# A three-helix minibinder against a bacterial SRPBCC domain-containing protein

The starting design was a 70-residue minibinder whose second helix lay against a largely hydrophobic surface of its target, a bacterial SRPBCC domain-containing protein. Its first and third helices added flanking contacts. Every structure and binding outcome described here was computed, not measured.

Target sequence: MNEAVKDELLMNIDQTVEIKAAPEKVFEGLITHLCYMEGEPGKPGLKLKLERKPGGRWYRDLGNDSGHLWGFVQSIKPPTLLEIFGPMMISNPVATHLIVRLAPTPTGTKLVFKNEVFGPVPEEYKDEMKEGMGKGWRQMLDALKRELES

Starting binder sequence: DEELEEELEELRELVEEAEKEDSEALEFAAFFGLYAIKNARDDPNGLEDVKKFKKLIKKILKHYRREKAQ

Predicted complex (target, then binder):
């Protein structure tokens, strides 16, 4: 029996951040960042789209019947819940689960971000991808916090 | 920092190269690489993070191109 089979959960990212902004602003800002609407000055972002309904797509539209599907909205309850299931940008046969919960606090919003990835990823960069995704999500949440608190 | 700006430019070039590939895996590189670029100057670990993302993107591109050639 190969011990590696027990590690099919590639990553389990669980992060919490407190943001001094109302849940509605945090929810809208979160979706903007998930769609990467803003790039560097003079350069476009990826401009992913998210259809805000159960079964809505989270995807990149390249036009001419072309694009990349990242997943489907599994649950959405503005401004407190967004849940997406799908492979995201990963080209291996994986499944990812993303769930974000927002709760009001006396000074703003508590955001809980959970992302799980199941499936095979090449061993040659599996650990780097796990570290990179964790850091990337943290960097996105930190950027959201800075933008809303400035 | 001169080293950070050189590394940032190299990462930007890799992200642009990845965006031209017809692969969902390369959007991982573009999405998270762009956040690394966005945060690098404000993060004490920014130079190290940029270098790690460059290495990761190169590995993903090499893997994808090897698979595509088969």
């Amino acid at each position: 029996m190969n011990e590696a089979v027990k590690d099919e959960l590639l990553m389990n990212i669980d992060q919490t951040v407190e943001i001094k902004a109302a849940p509605e602003k945090v929810f809208e800002g979160l979706i903007t960042h998930l769609c990467y609407m803003e790039g560097e000055p003079g350069k476009p972002g990826l401009k992913l789209k998210l259809e805000r309904k159960p079964g809505g797509r989270w995807y990149r539209d390249l036009g001419n019947d072309s694009g990349h599907l990242w997943g489907f909205v599994q649950s959405i309850k503005p401004p407190t819940l967004l849940e997406i299931f799908g492979p995201m940008m990963i080209s291996n046969p994986v499944a990812t689960h993303l769930i974000v919960r927002l709760a009001p606090t006396p000074t703003g919003t508590k955001l809980v971000f959970k992302n799980e990835v199941f499936g095979p990823v090449p061993e040659e960069y599996k650990d780097e991808m796990k570290e990179g995704m964790g850091k990337g999500w943290r960097q996105m949440l930190d950027a959201l916090k800075r933008e809303l608190e400035s | 920092d001169e080293e950070l700006e050189e590394e940032l430019e190299e990462l930007r070039e890799l992200v642009e190269e990845a965006e031209k590939e017809d692969s969902e895996a390369l959007e991982f590189a573009a999405f998270f690489g762009l956040y690394a670029i966005k945060n690098a100057r404000d993060d004490p670990n920014g130079l190290e993070d940029v270098k790690k993302f460059k290495k990761l993107i190169k590995k993903i591109l090499k893997h994808y191109r090897r698979e595509k050639a088969q």

On binder helix 2, F28, F31, F32 and Y35 met a patch including target W70, M89, M133, W137 and M140, while binder E27 formed a salt bridge with target R60. Helix 1 paired charges with target E40 and K43, and helix 3 ran from target P122 to Q139. Each candidate was made from, and compared with, the best design so far, called the parent.

## The aromatic face of helix 2 and its flanks

F32→L + Y35→W sharply decreased predicted affinity. Binder F32 had rested against target M89, M133, G136 and W137, whereas leucine only grazed target G132. Tryptophan lacked the tyrosine's hydrogen bond to target H33, and the binder shifted. Either replacement could have been responsible.

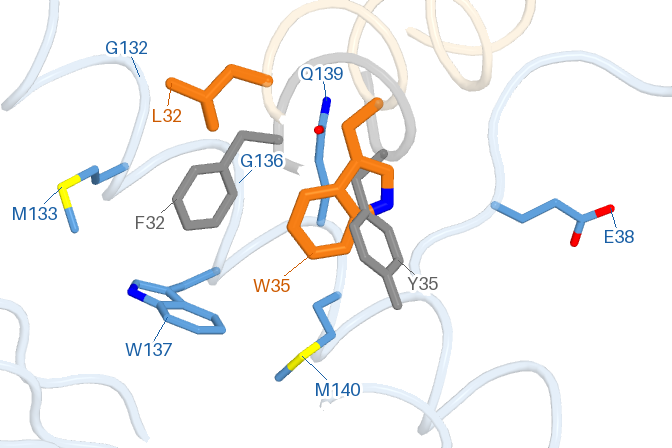
F32→L + Y35→W near target M133, W137 and M140, with old side chains gray, new ones orange and target residues blue. Here and below, any dashes link polar atoms that lie close in one sampled model; the description keeps to bonds found in a majority of the models.

N39→V + K59→Y made binding far less likely, by the model. Binder N39 had hydrogen-bonded to target R146 and the Q139 backbone, and binder K59 had formed a salt bridge with target E128. Neither new side chain offers the same chemistry, but no reliable binding arrangement emerged to show what happened.

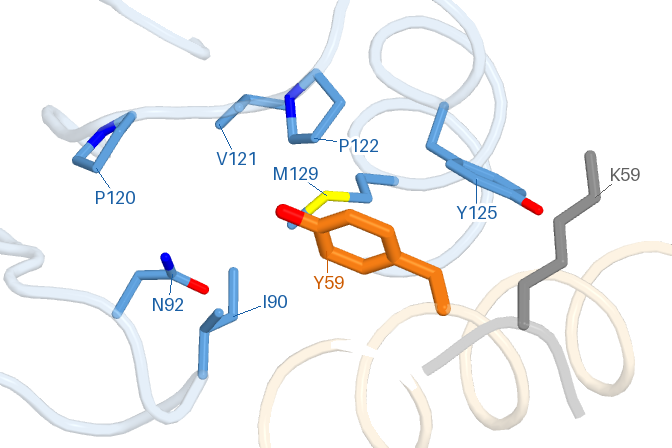
K59→Y near target P122, Y125 and M129.

F32→Y lowered predicted affinity. Tyrosine kept the phenylalanine's neighbours and added a hydrogen bond to target W137, so its contacts did not explain the result. Burying a hydroxyl may have cost more than that bond repaid.

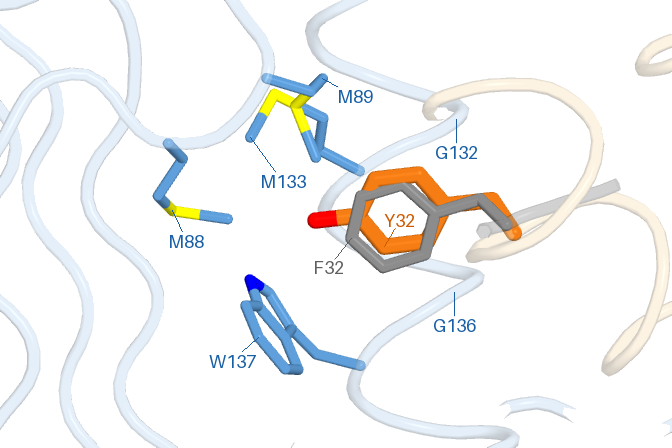
F32→Y among target M89, M133, G136 and W137.

With A30→N + K59→R, predicted affinity fell. Asparagine touched target L46 as alanine had, placing a polar group beside a hydrophobic one. Arginine preserved the salt bridge to target E128 but left target Y125. Their separate effects were not isolated.

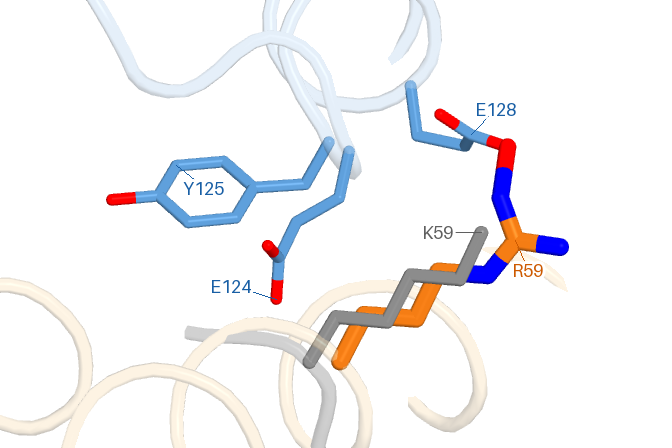
K59→R beside target E124, Y125 and E128.

The F31→S + Y35→F candidate was much less likely to bind, by the model. Binder F31 had nestled among target L34, Y36, L46, W70 and W137, a space serine is too small to fill. Position 35 also lost the hydroxyl available to target H33. Both explanations are inferences, since the binder could not be placed with confidence.

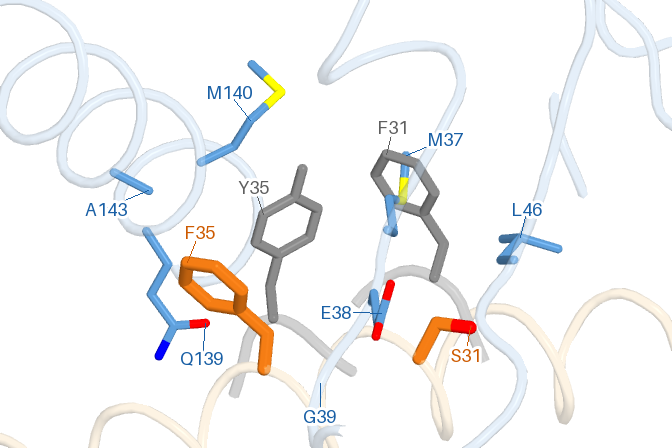
F31→S + Y35→F near target M37, L46, Q139 and M140.

## Around the start of helix 2

D22→V brought a large decrease in predicted affinity. This binder loop aspartate had made no consistent target contact, while valine touched target H68. That hardly explains the drop, although branched valine may suit the turn less well than aspartate.

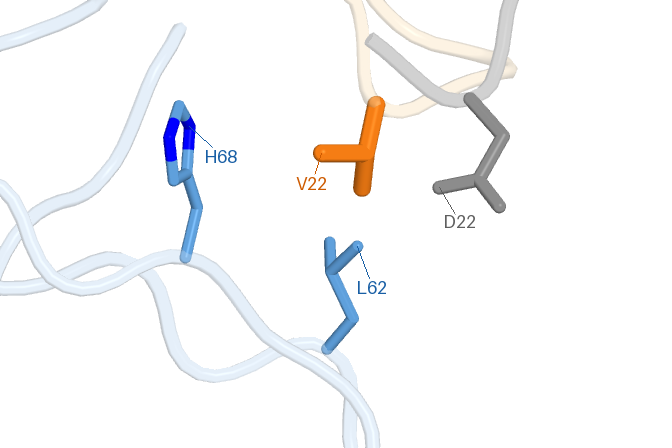
D22→V near target L62 and H68.

F28→I + L56→Y reduced the modelled likelihood of binding. Binder position 28 exchanged target M89, M129 and M133 for W70 and M88, while position 56 traded target Y125 for G132. Packing was redistributed, and binder E16 lost its salt bridge to target K43.

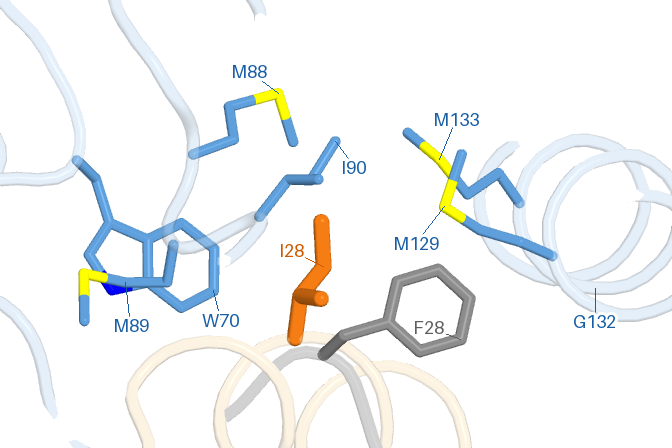
F28→I among target W70, M88, M89 and M133.

After A25→F, predicted affinity decreased. Alanine had scarcely reached target S91; phenylalanine lay against target S91 and Y125, with a backbone hydrogen bond to the former. Binder L56 lost contact with target Y125, but the contacts offered no clear cause.

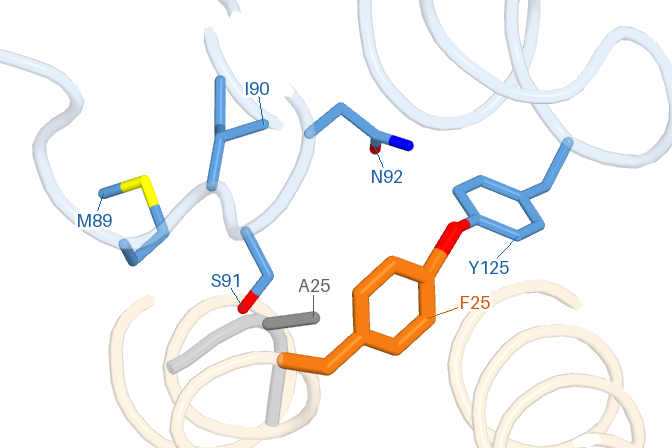
A25→F beside target S91, N92 and Y125.

A25→H also left the binder less likely to bind, by the model. Histidine only brushed target M89, S91, N92 and Y125. Together, the two rings suggested that this position suits a small, helix-friendly residue. The starting design remained the parent.

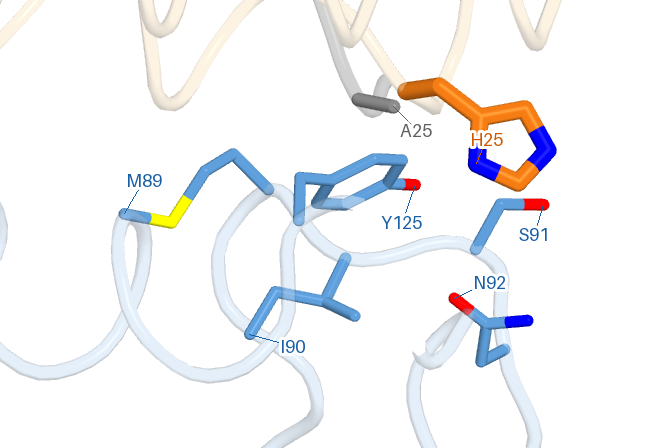
A25→H beside target M89, S91 and Y125.

## Helix 3 opposite target G132

K52→F increased predicted affinity, and this candidate became the parent. Lysine had formed a salt bridge with target E131, whereas phenylalanine spread across target E128, E131, G132 and K135. Glycine leaves a hollow on a helix, and the carbon stems of charged neighbours can line it, which probably made a good seat for the ring.

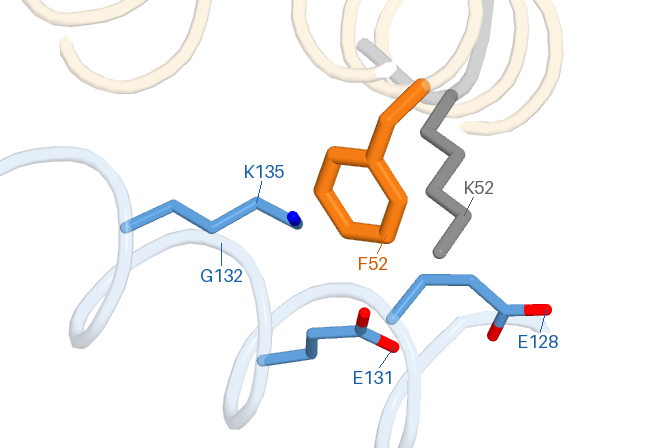
K52→F against target E128, E131, G132 and K135.

## The surfaces around target W70 and H33

E24→L made binding more likely, by the model, and was carried forward with F52. In the parent, glutamate had leaned only on target H68. Leucine also reached target W70, P87, M89 and I90, and binder F28 gained target W70, M88 and W137. This mostly nonpolar patch apparently suited leucine better than a carboxylate.

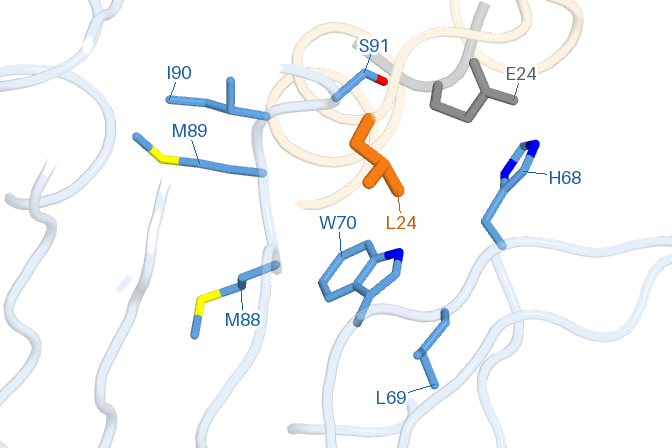
E24→L among target H68, W70, M89 and I90.

Y35→L decreased predicted affinity and was not kept. Tyrosine had hydrogen-bonded to both the backbone and side chain of target H33. Leucine still touched target Q139 and M140 but lost those bonds, along with target Y36 and A143, suggesting that hydrophobicity alone was insufficient here.

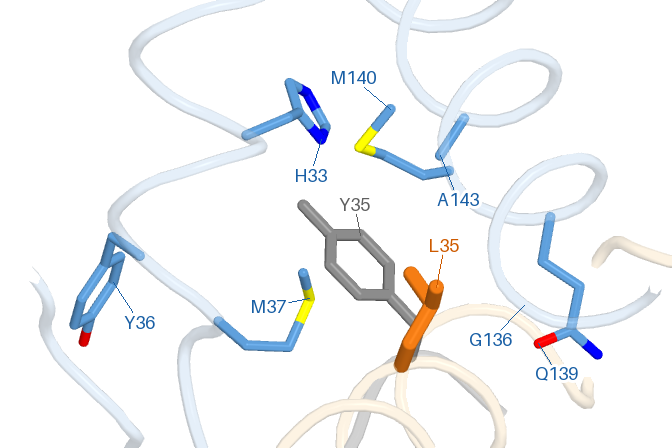
Y35→L near target H33, Y36, Q139 and M140.

With E19→L + F28→L, predicted affinity rose, and both replacements entered the parent. Binder L19 retained its contact with target L46 and its backbone hydrogen bond to target R60, and now also lay against that arginine. Binder L28 kept target W70, M88 and M133, exchanging W137 for M89. Binder D22 gained a hydrogen bond to target H68. Neither replacement could be credited alone.

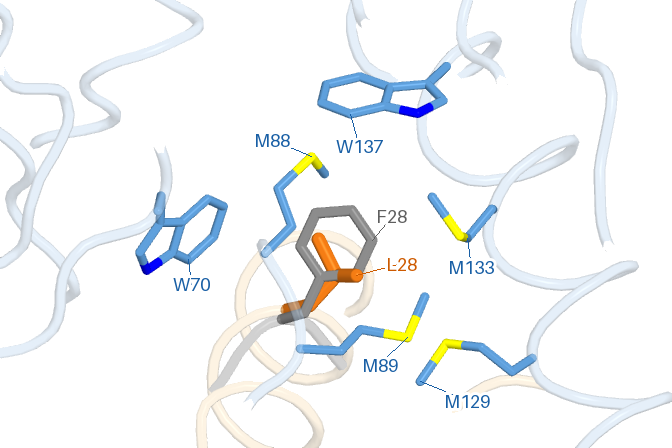
F28→L among target W70, M88, M89 and M133.

## The flanks and centre of the interface

F52→K, a return to the starting residue, lowered predicted affinity. Lysine recovered the salt bridge with target E131 but gave up target E128 and G132 and sat near the like charge of target K135. This supported the inference that a ring suited the site better, and F52 stayed.

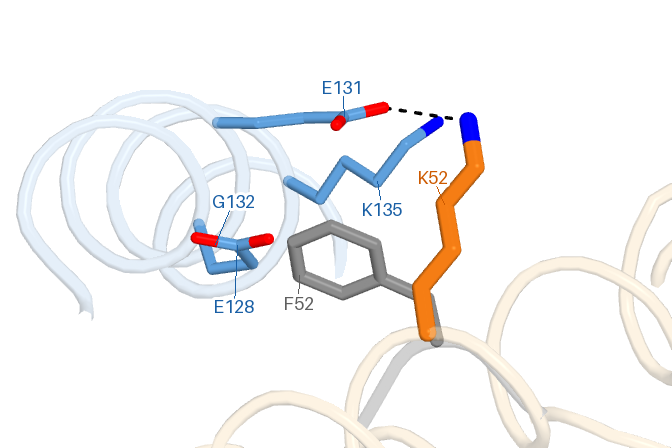
F52→K beside target E131, G132 and K135.

L24→R + D42→N left predicted affinity about the same, so the parent was retained. Arginine kept target H68, M89 and I90, lost W70 and M88, and gained a backbone hydrogen bond to target S91. Asparagine touched target R146 without aspartate's salt bridge. Arginine's long stem may have partly substituted for leucine, or the two replacements may have offset each other.

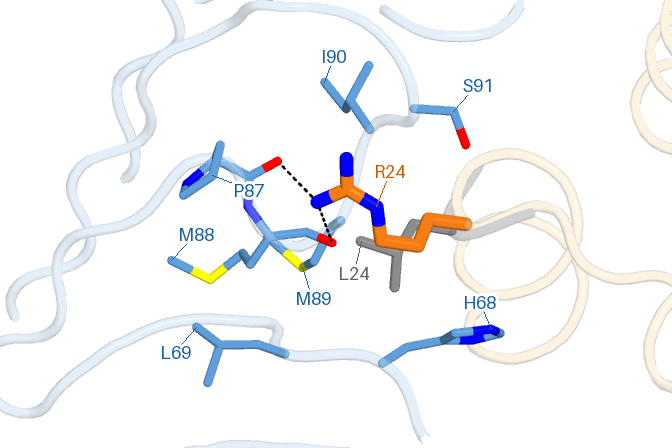
L24→R near target H68, M89, I90 and S91.

F32→V + Y35→F produced a steep fall in predicted affinity. Valine merely skimmed target G132, where the ring had met target M133, G136 and W137. Phenylalanine at binder position 35 lost the hydrogen bonds to target H33. Unfilled space and missing polar contacts may both have contributed.

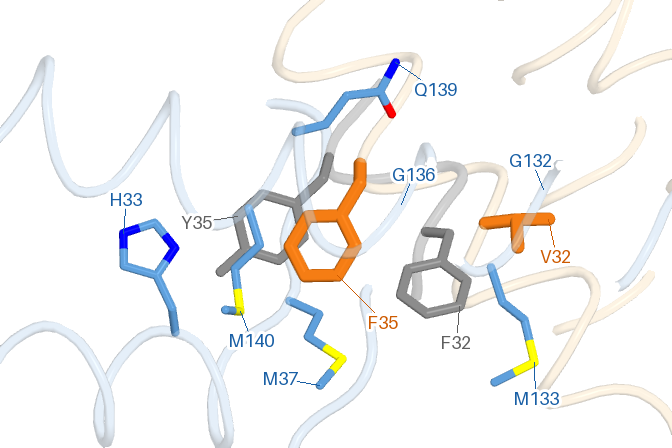
F32→V + Y35→F near target H33, G132, M133 and M140.

## The whole interface

The best design carried E19→L + E24→L + F28→L + K52→F. By the model, it was far more likely to bind than the starting design, and its interface was confidently predicted.

Its sequence: DEELEEELEELRELVEEALKEDSLALELAAFFGLYAIKNARDDPNGLEDVKFFKKLIKKILKHYRREKAQ

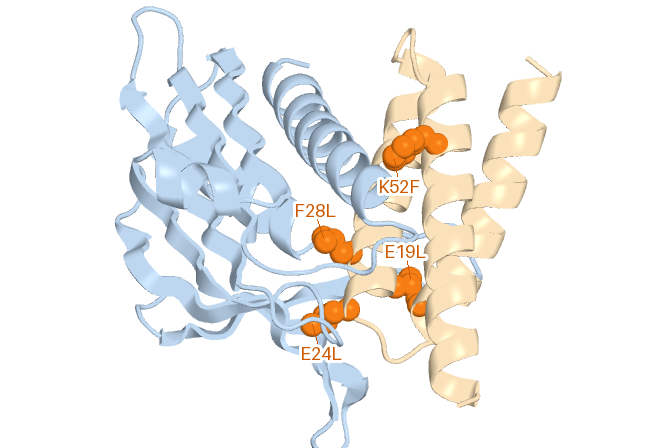
The whole complex, with the target pale blue, the binder pale orange and side chains that differ from the start as orange spheres.

For this target, the predictions favored an aromatic centre on binder helix 2: F31 and F32 against target W137, and Y35 hydrogen-bonded to target H33. Single replacements supported F32 and Y35, while F31 was changed only in a pair. Around that centre, they favored phenylalanine over lysine at binder position 52, leucine over glutamate at 24, and leucines at 19 and 28 taken together. Binder E27, N39 and K59 supplied polar links to target R60, R146 and E128, respectively, though their individual worth was not isolated.

The predictions argued against rings at binder position 25, valine at 22, tyrosine at 32, leucine at 35, and combinations that shrank 31 or 32 while replacing Y35. Extra contacts alone did not ensure higher predicted affinity, which rose where nonpolar side chains were placed around an intact F31, F32 and Y35.